Substitutions in a minibinder directed at a GFA family protein

A methionine on one strand of the target, a GFA family protein from Pseudomonadota, sits amid a cluster of aromatic and aliphatic side chains from a 73-residue minibinder. All structures here are predicted, and every verdict on binding rests on scoring their interfaces by computer, with nothing measured.

Target sequence: MVSLAITKHCPASNPLLRGTFRLTNARGQQQQETSMPTYRGACHCGAVTFRLMSDIAEPATCDCSLCRQRNALMTKAHEGALKMLGGGELLSVYEWNTHRAKHFFCSRCSIDTFHRKRAAPDHFGFNVFCLEDFDPASVAVRATEGIGMSAMDPNARTQWPGPREVGWRGTV

Starting binder sequence: QRYDSLYAARYDNLDGREIVLFLSGGKATFYTFEDDRAKPLKQEEVDEQWYDNLLKIAQNPEEVLELIRAAQQ

A model of the two together, with the target as the first chain:
Amino acid sequence: MVSLAITKHCPASNPLLRGTFRLTNARGQQQQETSMPTYRGACHCGAVTFRLMSDIAEPATCDCSLCRQRNALMTKAHEGALKMLGGGELLSVYEWNTHRAKHFFCSRCSIDTFHRKRAAPDHFGFNVFCLEDFDPASVAVRATEGIGMSAMDPNARTQWPGPREVGWRGTV
Amino acid sequence: QRYDSLYAARYDNLDGREIVLFLSGGKATFYTFEDDRAKPLKQEEVDEQWYDNLLKIAQNPEEVLELIRAAQQ
Repeated sequence: MVSLAITKHCPASNPLLRGTFRLTNARGQQQQETSMPTYRGACHCGAVTFRLMSDIAEPATCDCSLCRQRNALMTKAHEGALKMLGGGELLSVYEWNTHRAKHFFCSRCSIDTFHRKRAAPDHFGFNVFCLEDFDPASVAVRATEGIGMSAMDPNARTQWPGPREVGWRGTV
Repeated sequence: QRYDSLYAARYDNLDGREIVLFLSGGKATFYTFEDDRAKPLKQEEVDEQWYDNLLKIAQNPEEVLELIRAAQQ
């Protein structure tokens, strides 16, 4: 599922790369990077499992029509922070409105795990309630405004409450 | 501003290690994984010109190895 899988052989050295570290090291000193937390995540039934590399500081809610119904608290991370551990074949995808965001949910227990973001498709929003050993009460929550975006998007393909086409799999 | 966005590439087995490259806040960080944490192997400051070069390098595992080896000494 992560879009960048780099496995190919390349030349052992590249002269253009020699100057890179000199330029990026213009401060010339001693930047010590602390380790970054990783979290194991899972849907409610446990069949979909993943790892998220993130220091989750300010998860967000959204007031768009979908997010209001899902009651979700999401943290944003680049797609490279996500590693699928198991159950990816059980994920289903919901798309609506502009069909740019891809909302993944477990087909067995219905839990929304993560979604690709509409405005930045190389980023996911992660449902922090799927994360083990993360306490949502320990961090500030940011509210985001999403309710007007679908109504004001001139490229919208469907009207509220969302699509009933190929991406729609509901019987209710 | 572009290089202030998180960007990552993941290598499941690069010289025997899982390695992830993150670009955030004007920095490029190579992480490896130990237990429940991502540990930094190297962090470098990058500007906008080098952001594009790093994306090209990330497609070539041997070039990534060269960057890591040069930084590790």

Each round makes substitutions in the template, the best binder so far, and is judged against it.

(1) Y31K replaces a tyrosine on the binder's third strand that lies against target Met36 and Met53. The variant ranks worse, and the template is kept. No reliable pose emerges, plausibly because a charged amine suits the nonpolar methionines poorly.

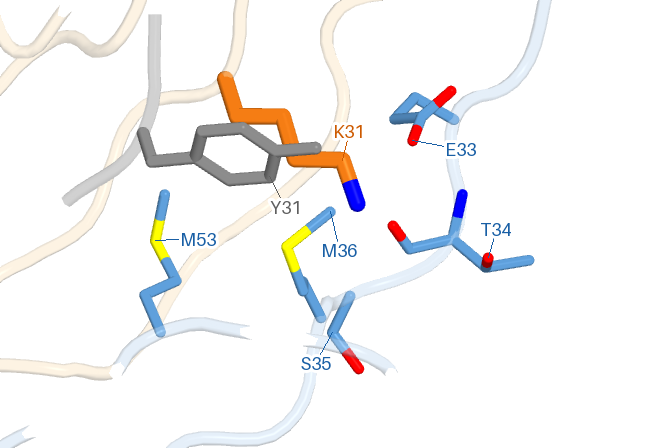
Y31K superposed near target Met36 and Met53, with the old side chain gray, the new one orange and target residues blue. In every panel, a dashed line is a polar contact in that particular model; the discussion ignores those that don't recur across predictions.

(2) Y31I puts a branched hydrocarbon in place of the same ring beside target Met36 and Met53. It is predicted to be harmful and is dropped. The binder's placement is uncertain, which suggests that hydrophobicity alone cannot stand in for tyrosine.

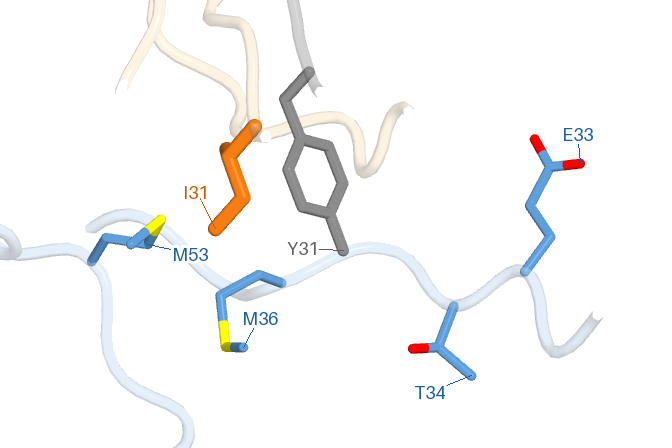
Y31I beside target Thr34, Met36 and Met53.

(3) E63L alters a glutamate on the binder's second helix that has no consistent target contact. This substitution is expected to enhance affinity and enters the template. Leu63 rests against target Asn14 and Leu17, and the pose shifts. Binder Lys56 and Ile57 now reach target Leu16, and binder Asp36 forms a salt bridge with target Arg51. Binder Arg10 loses its hydrogen bond to the backbone of target Leu82, and binder Pro40 leaves target Thr34. Leucine probably offers the target's helical leucines a nonpolar partner where glutamate could not.

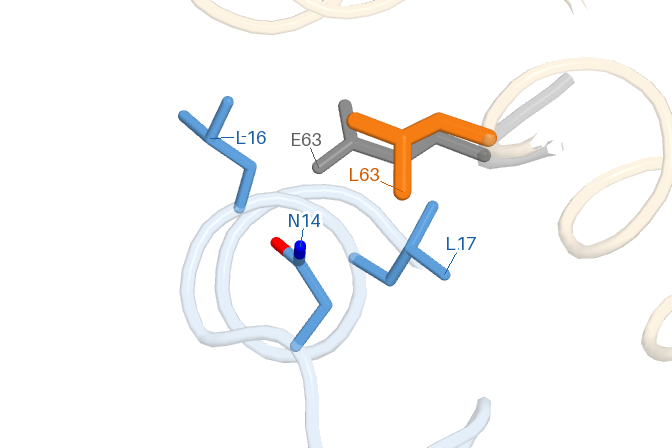
E63L superposed near target Asn14, Leu16 and Leu17.

(4) Y31M sets a flexible thioether where binder Tyr31 meets target Met36 and Met53. By the score it is far inferior, so tyrosine stays. The complex is not confidently modelled; methionine may lack the broad, rigid face that the ring presents.

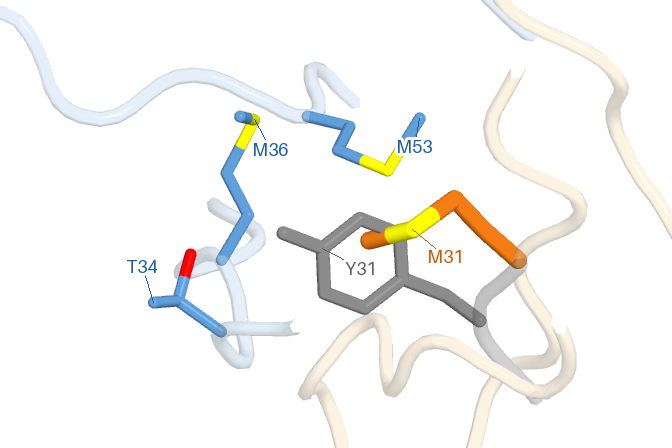
Y31M with target Thr34, Met36 and Met53.

(5) A8E and Y31F are made together. Binder Ala8, on the first strand, touches target His78 and Gly80 and hydrogen bonds to His78 through its backbone, while binder Tyr31 covers the target methionines. The pair ranks far worse and is discarded, with no dependable pose. Glutamate may crowd a close approach, or the tyrosine hydroxyl may matter, but the effects cannot be separated.

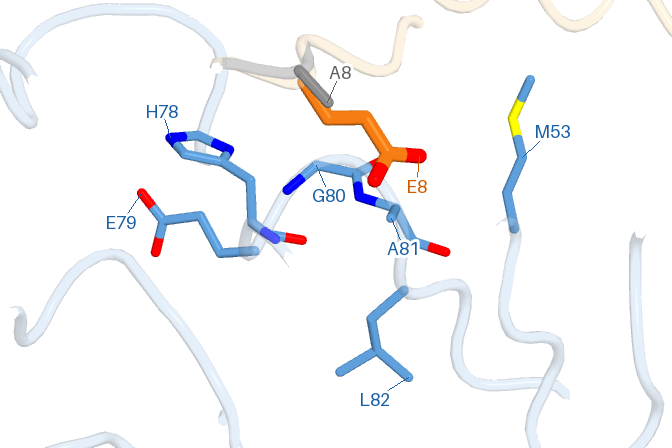
A8E superposed near target His78, Glu79 and Gly80.

(6) L54N changes a leucine on the binder's first helix that only grazes target Thr20. It is expected to reduce affinity sharply and is not retained. The prediction settles on no clear arrangement. So light a contact does not explain this, although asparagine might destabilize the helix or its packing within the binder.

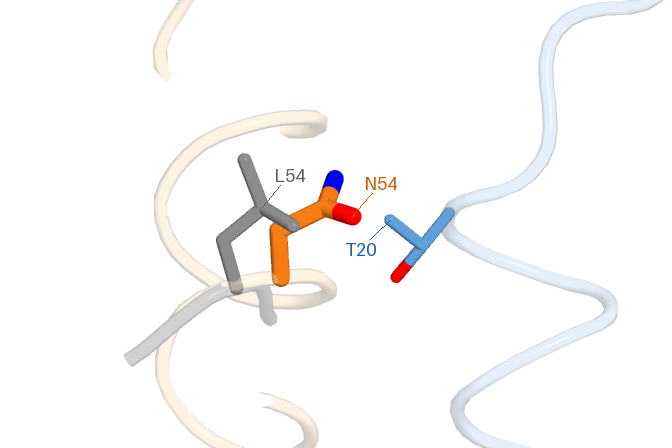
L54N superposed near target Thr20.

(7) F33E exchanges a third-strand phenylalanine that leans on target Arg51 and Met53 for an acid. The result ranks far below the template, which stands. The binder cannot be placed reliably. Any attraction to the arginine apparently fails to repay the loss of a ring covering nonpolar surface.

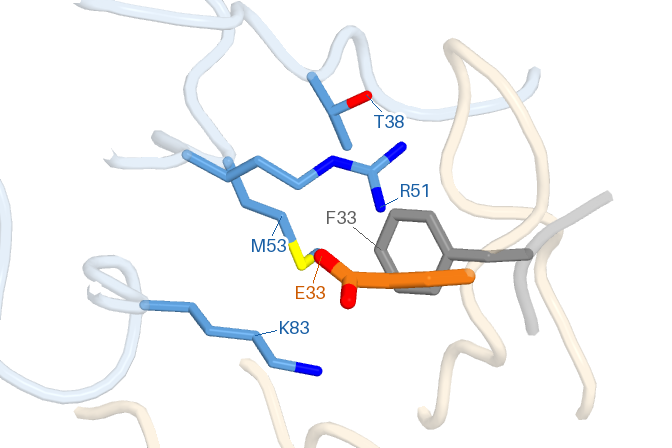
F33E with target Thr38, Arg51, Met53 and Lys83.

(8) A70Y enlarges a second-helix alanine in contact with target Pro11 and Phe21. The substitution is predicted to be very harmful, and alanine remains. No trustworthy pose is found, perhaps because a space that fits a methyl group cannot take a phenol ring.

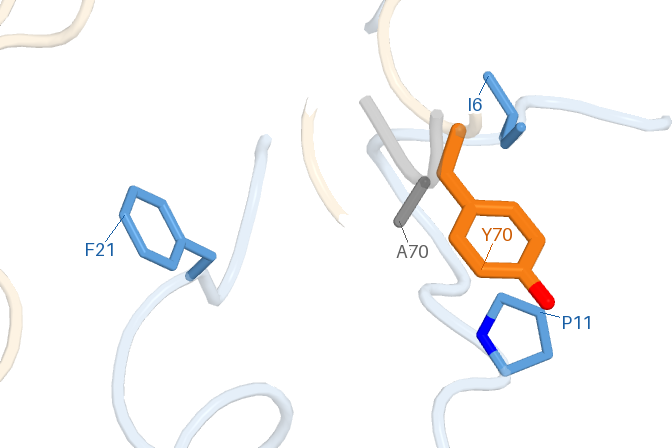
A70Y with target Ile6, Pro11 and Phe21.

(9) Y31Q offers target Met36 and Met53 a neutral amide in place of the binder's tyrosine. It ranks far worse and is set aside. The binding geometry is unresolved, as with lysine, isoleucine and methionine, so the position seems to depend on tyrosine's shape more than on polarity alone.

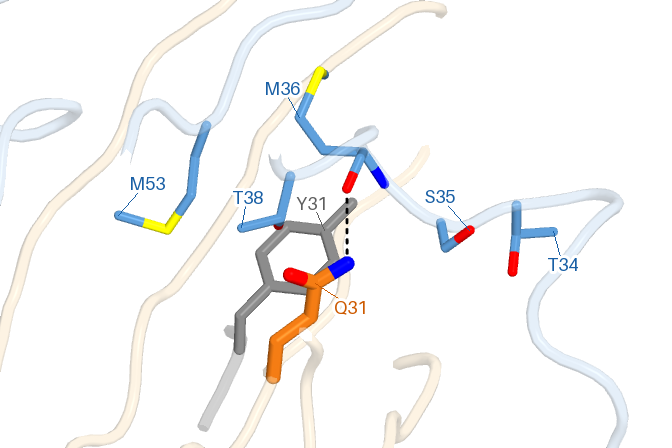
Y31Q with target Met36, Thr38 and Met53.

(10) W50F shrinks a first-helix tryptophan that lies along target Thr20, Phe21 and Arg22. A large loss of affinity is expected, and the template is unchanged. The variant has no well-defined pose; phenylalanine may fit this loop, or the neighboring binder surface, differently from the indole.

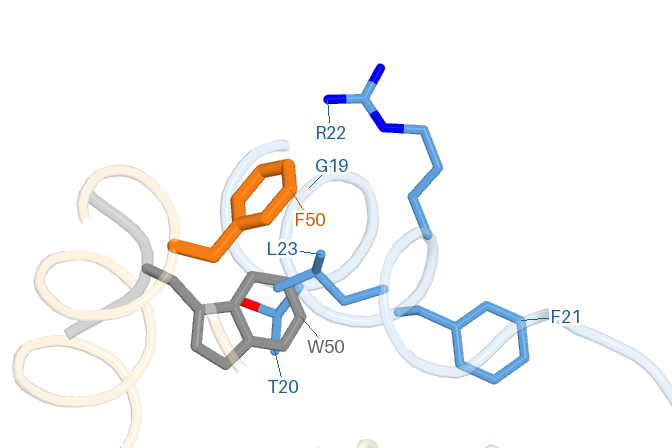
W50F beside target residues Gly19 to Leu23.

(11) L6E places a charge in a binder loop where leucine contacts target Ala77 and His78. The variant is superior by the score and becomes the template. Glu6 keeps both contacts and adds a hydrogen bond to the backbone of target His78. As the pose shifts, binder Pro40 meets target Glu33, binder Gln43 hydrogen bonds to target Thr34, and binder Glu44 reaches target Leu23. Glutamate likely helps because its methylenes still pack while its carboxylate accepts a bond that leucine cannot.

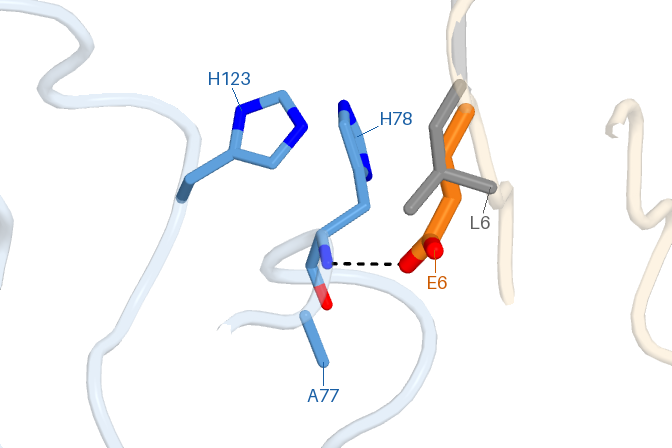
L6E with target Ala77, His78 and His123.

(12) E6I and Y31L introduce aliphatic side chains where binder Glu6 engages target Ala77 and His78 and binder Tyr31 meets target Met36 and Met53. Together they are predicted to be strongly harmful, and neither is kept. No convincing complex results. Losing the carboxylate or the ring could each contribute, and earlier rounds make the ring a reasonable suspect.

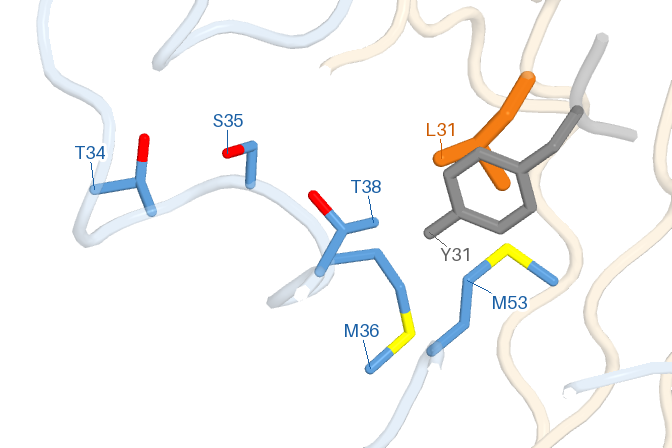
Y31L with target Ser35, Met36 and Met53.

(13) E45D shortens a fourth-strand glutamate that brushes target Leu23, while W50Q replaces the tryptophan now resting on target Gly19, Thr20 and Arg22. The combination ranks better, and both substitutions are carried forward. Binder Asp45 has no persistent contact, and binder Gln50 only skims target Gly19, Thr20 and Phe21. Binder Glu44 gains target Phe21, and binder Pro40 parts from target Glu33. These contacts do not clearly explain the gain, and neither substitution can be credited alone. Despite the W50F result, position 50 evidently need not be aromatic in this setting.

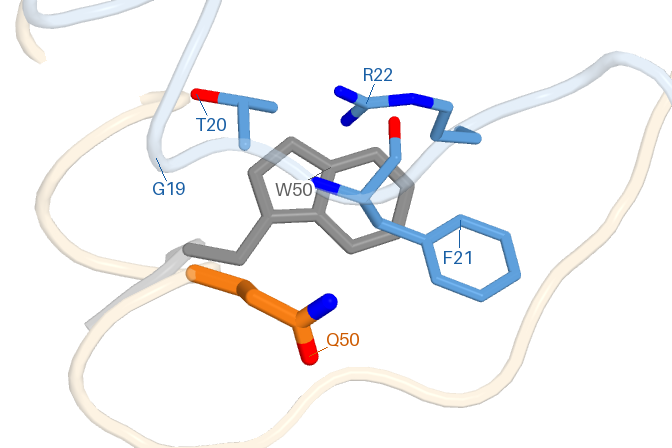
W50Q with target Gly19, Thr20, Phe21 and Arg22.

(14) P40S replaces a fourth-strand proline in marginal contact with target Gln32. It is predicted to be harmless but ranks about level, so the template keeps proline. Ser40 packs against target Thr34 and hydrogen bonds with it, including backbone to backbone. Binder Ala38 pairs with the backbone of target Met36, and binder Phe22 and Tyr31 gain target Met53 and Ser35, respectively. Binder Asp36, however, loses its packing and salt bridge with target Arg51. Serine supplies a backbone NH that proline lacks, but the gains and losses appear to cancel.

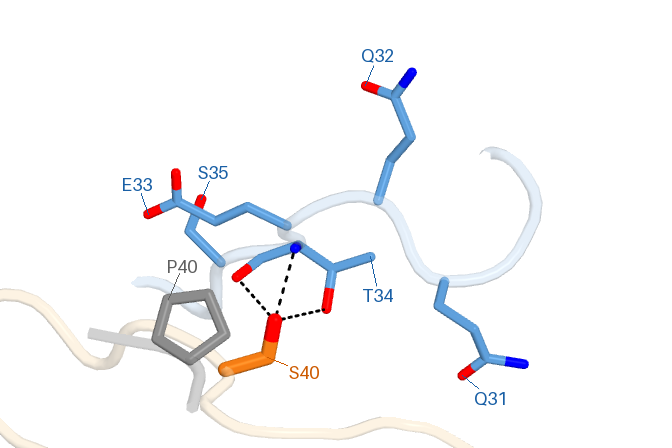
P40S beside target residues Gln31 to Ser35.

(15) E6Y is combined with K42Q. Binder Glu6 touches target Ala77 and His78, bonds to the His78 backbone, and uses its own backbone to bond with target His123. Binder Lys42, on the fourth strand, lightly contacts target Leu23 and Thr24. The variant is markedly inferior by the score and is not adopted. Tyr6 packs against target Ala77, His78 and His123 without the hydrogen bonds, and Gln42 makes no stable contact, though the backbone of binder Ala38 gains a bond to target Ser35. The lost bonds at position 6 are a plausible cause, but K42Q may share responsibility.

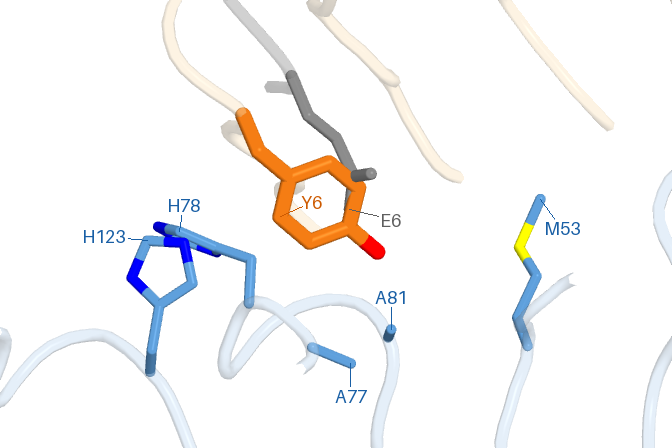
E6Y with target Ala77, His78 and His123.

The best design is the template from round 13, carrying L6E, E45D, W50Q and E63L. It ranks far better than the start, and its interface is predicted with confidence.

Final binder sequence: QRYDSEYAARYDNLDGREIVLFLSGGKATFYTFEDDRAKPLKQEDVDEQQYDNLLKIAQNPELVLELIRAAQQ

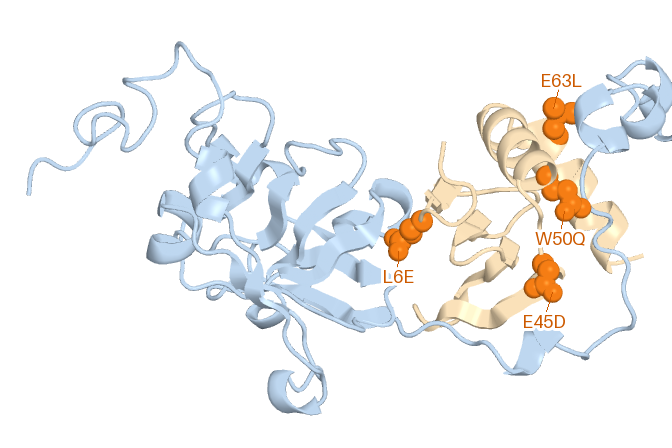
The final complex, with the target pale blue, the binder pale orange and side chains that differ from the start as orange spheres.

The predictions favor a binder whose sheet covers target Met36 and Met53 with Tyr31 and Phe33, supported by Val20 and Phe22. On the binder's helices, they favor nonpolar Leu63, which joins Ile57 and Leu67 against the target helix bearing Leu16 and Leu17. Polar contacts complete the modelled interface: binder Glu6 bonds to the backbone of target His78, binder Glu18 pairs with target Arg51 and Lys83, and binder Asp36 also pairs with Arg51.

The predictions disfavor replacing binder Tyr31, even with another hydrophobic residue, as well as an acid at position 33, asparagine at 54 and a bulky ring at 70. Binder position 50 accepts glutamine alongside Asp45, whereas phenylalanine fares poorly. Keeping alanine at 8 and glutamate at 6 is the cautious choice, although their replacements are tested only in pairs.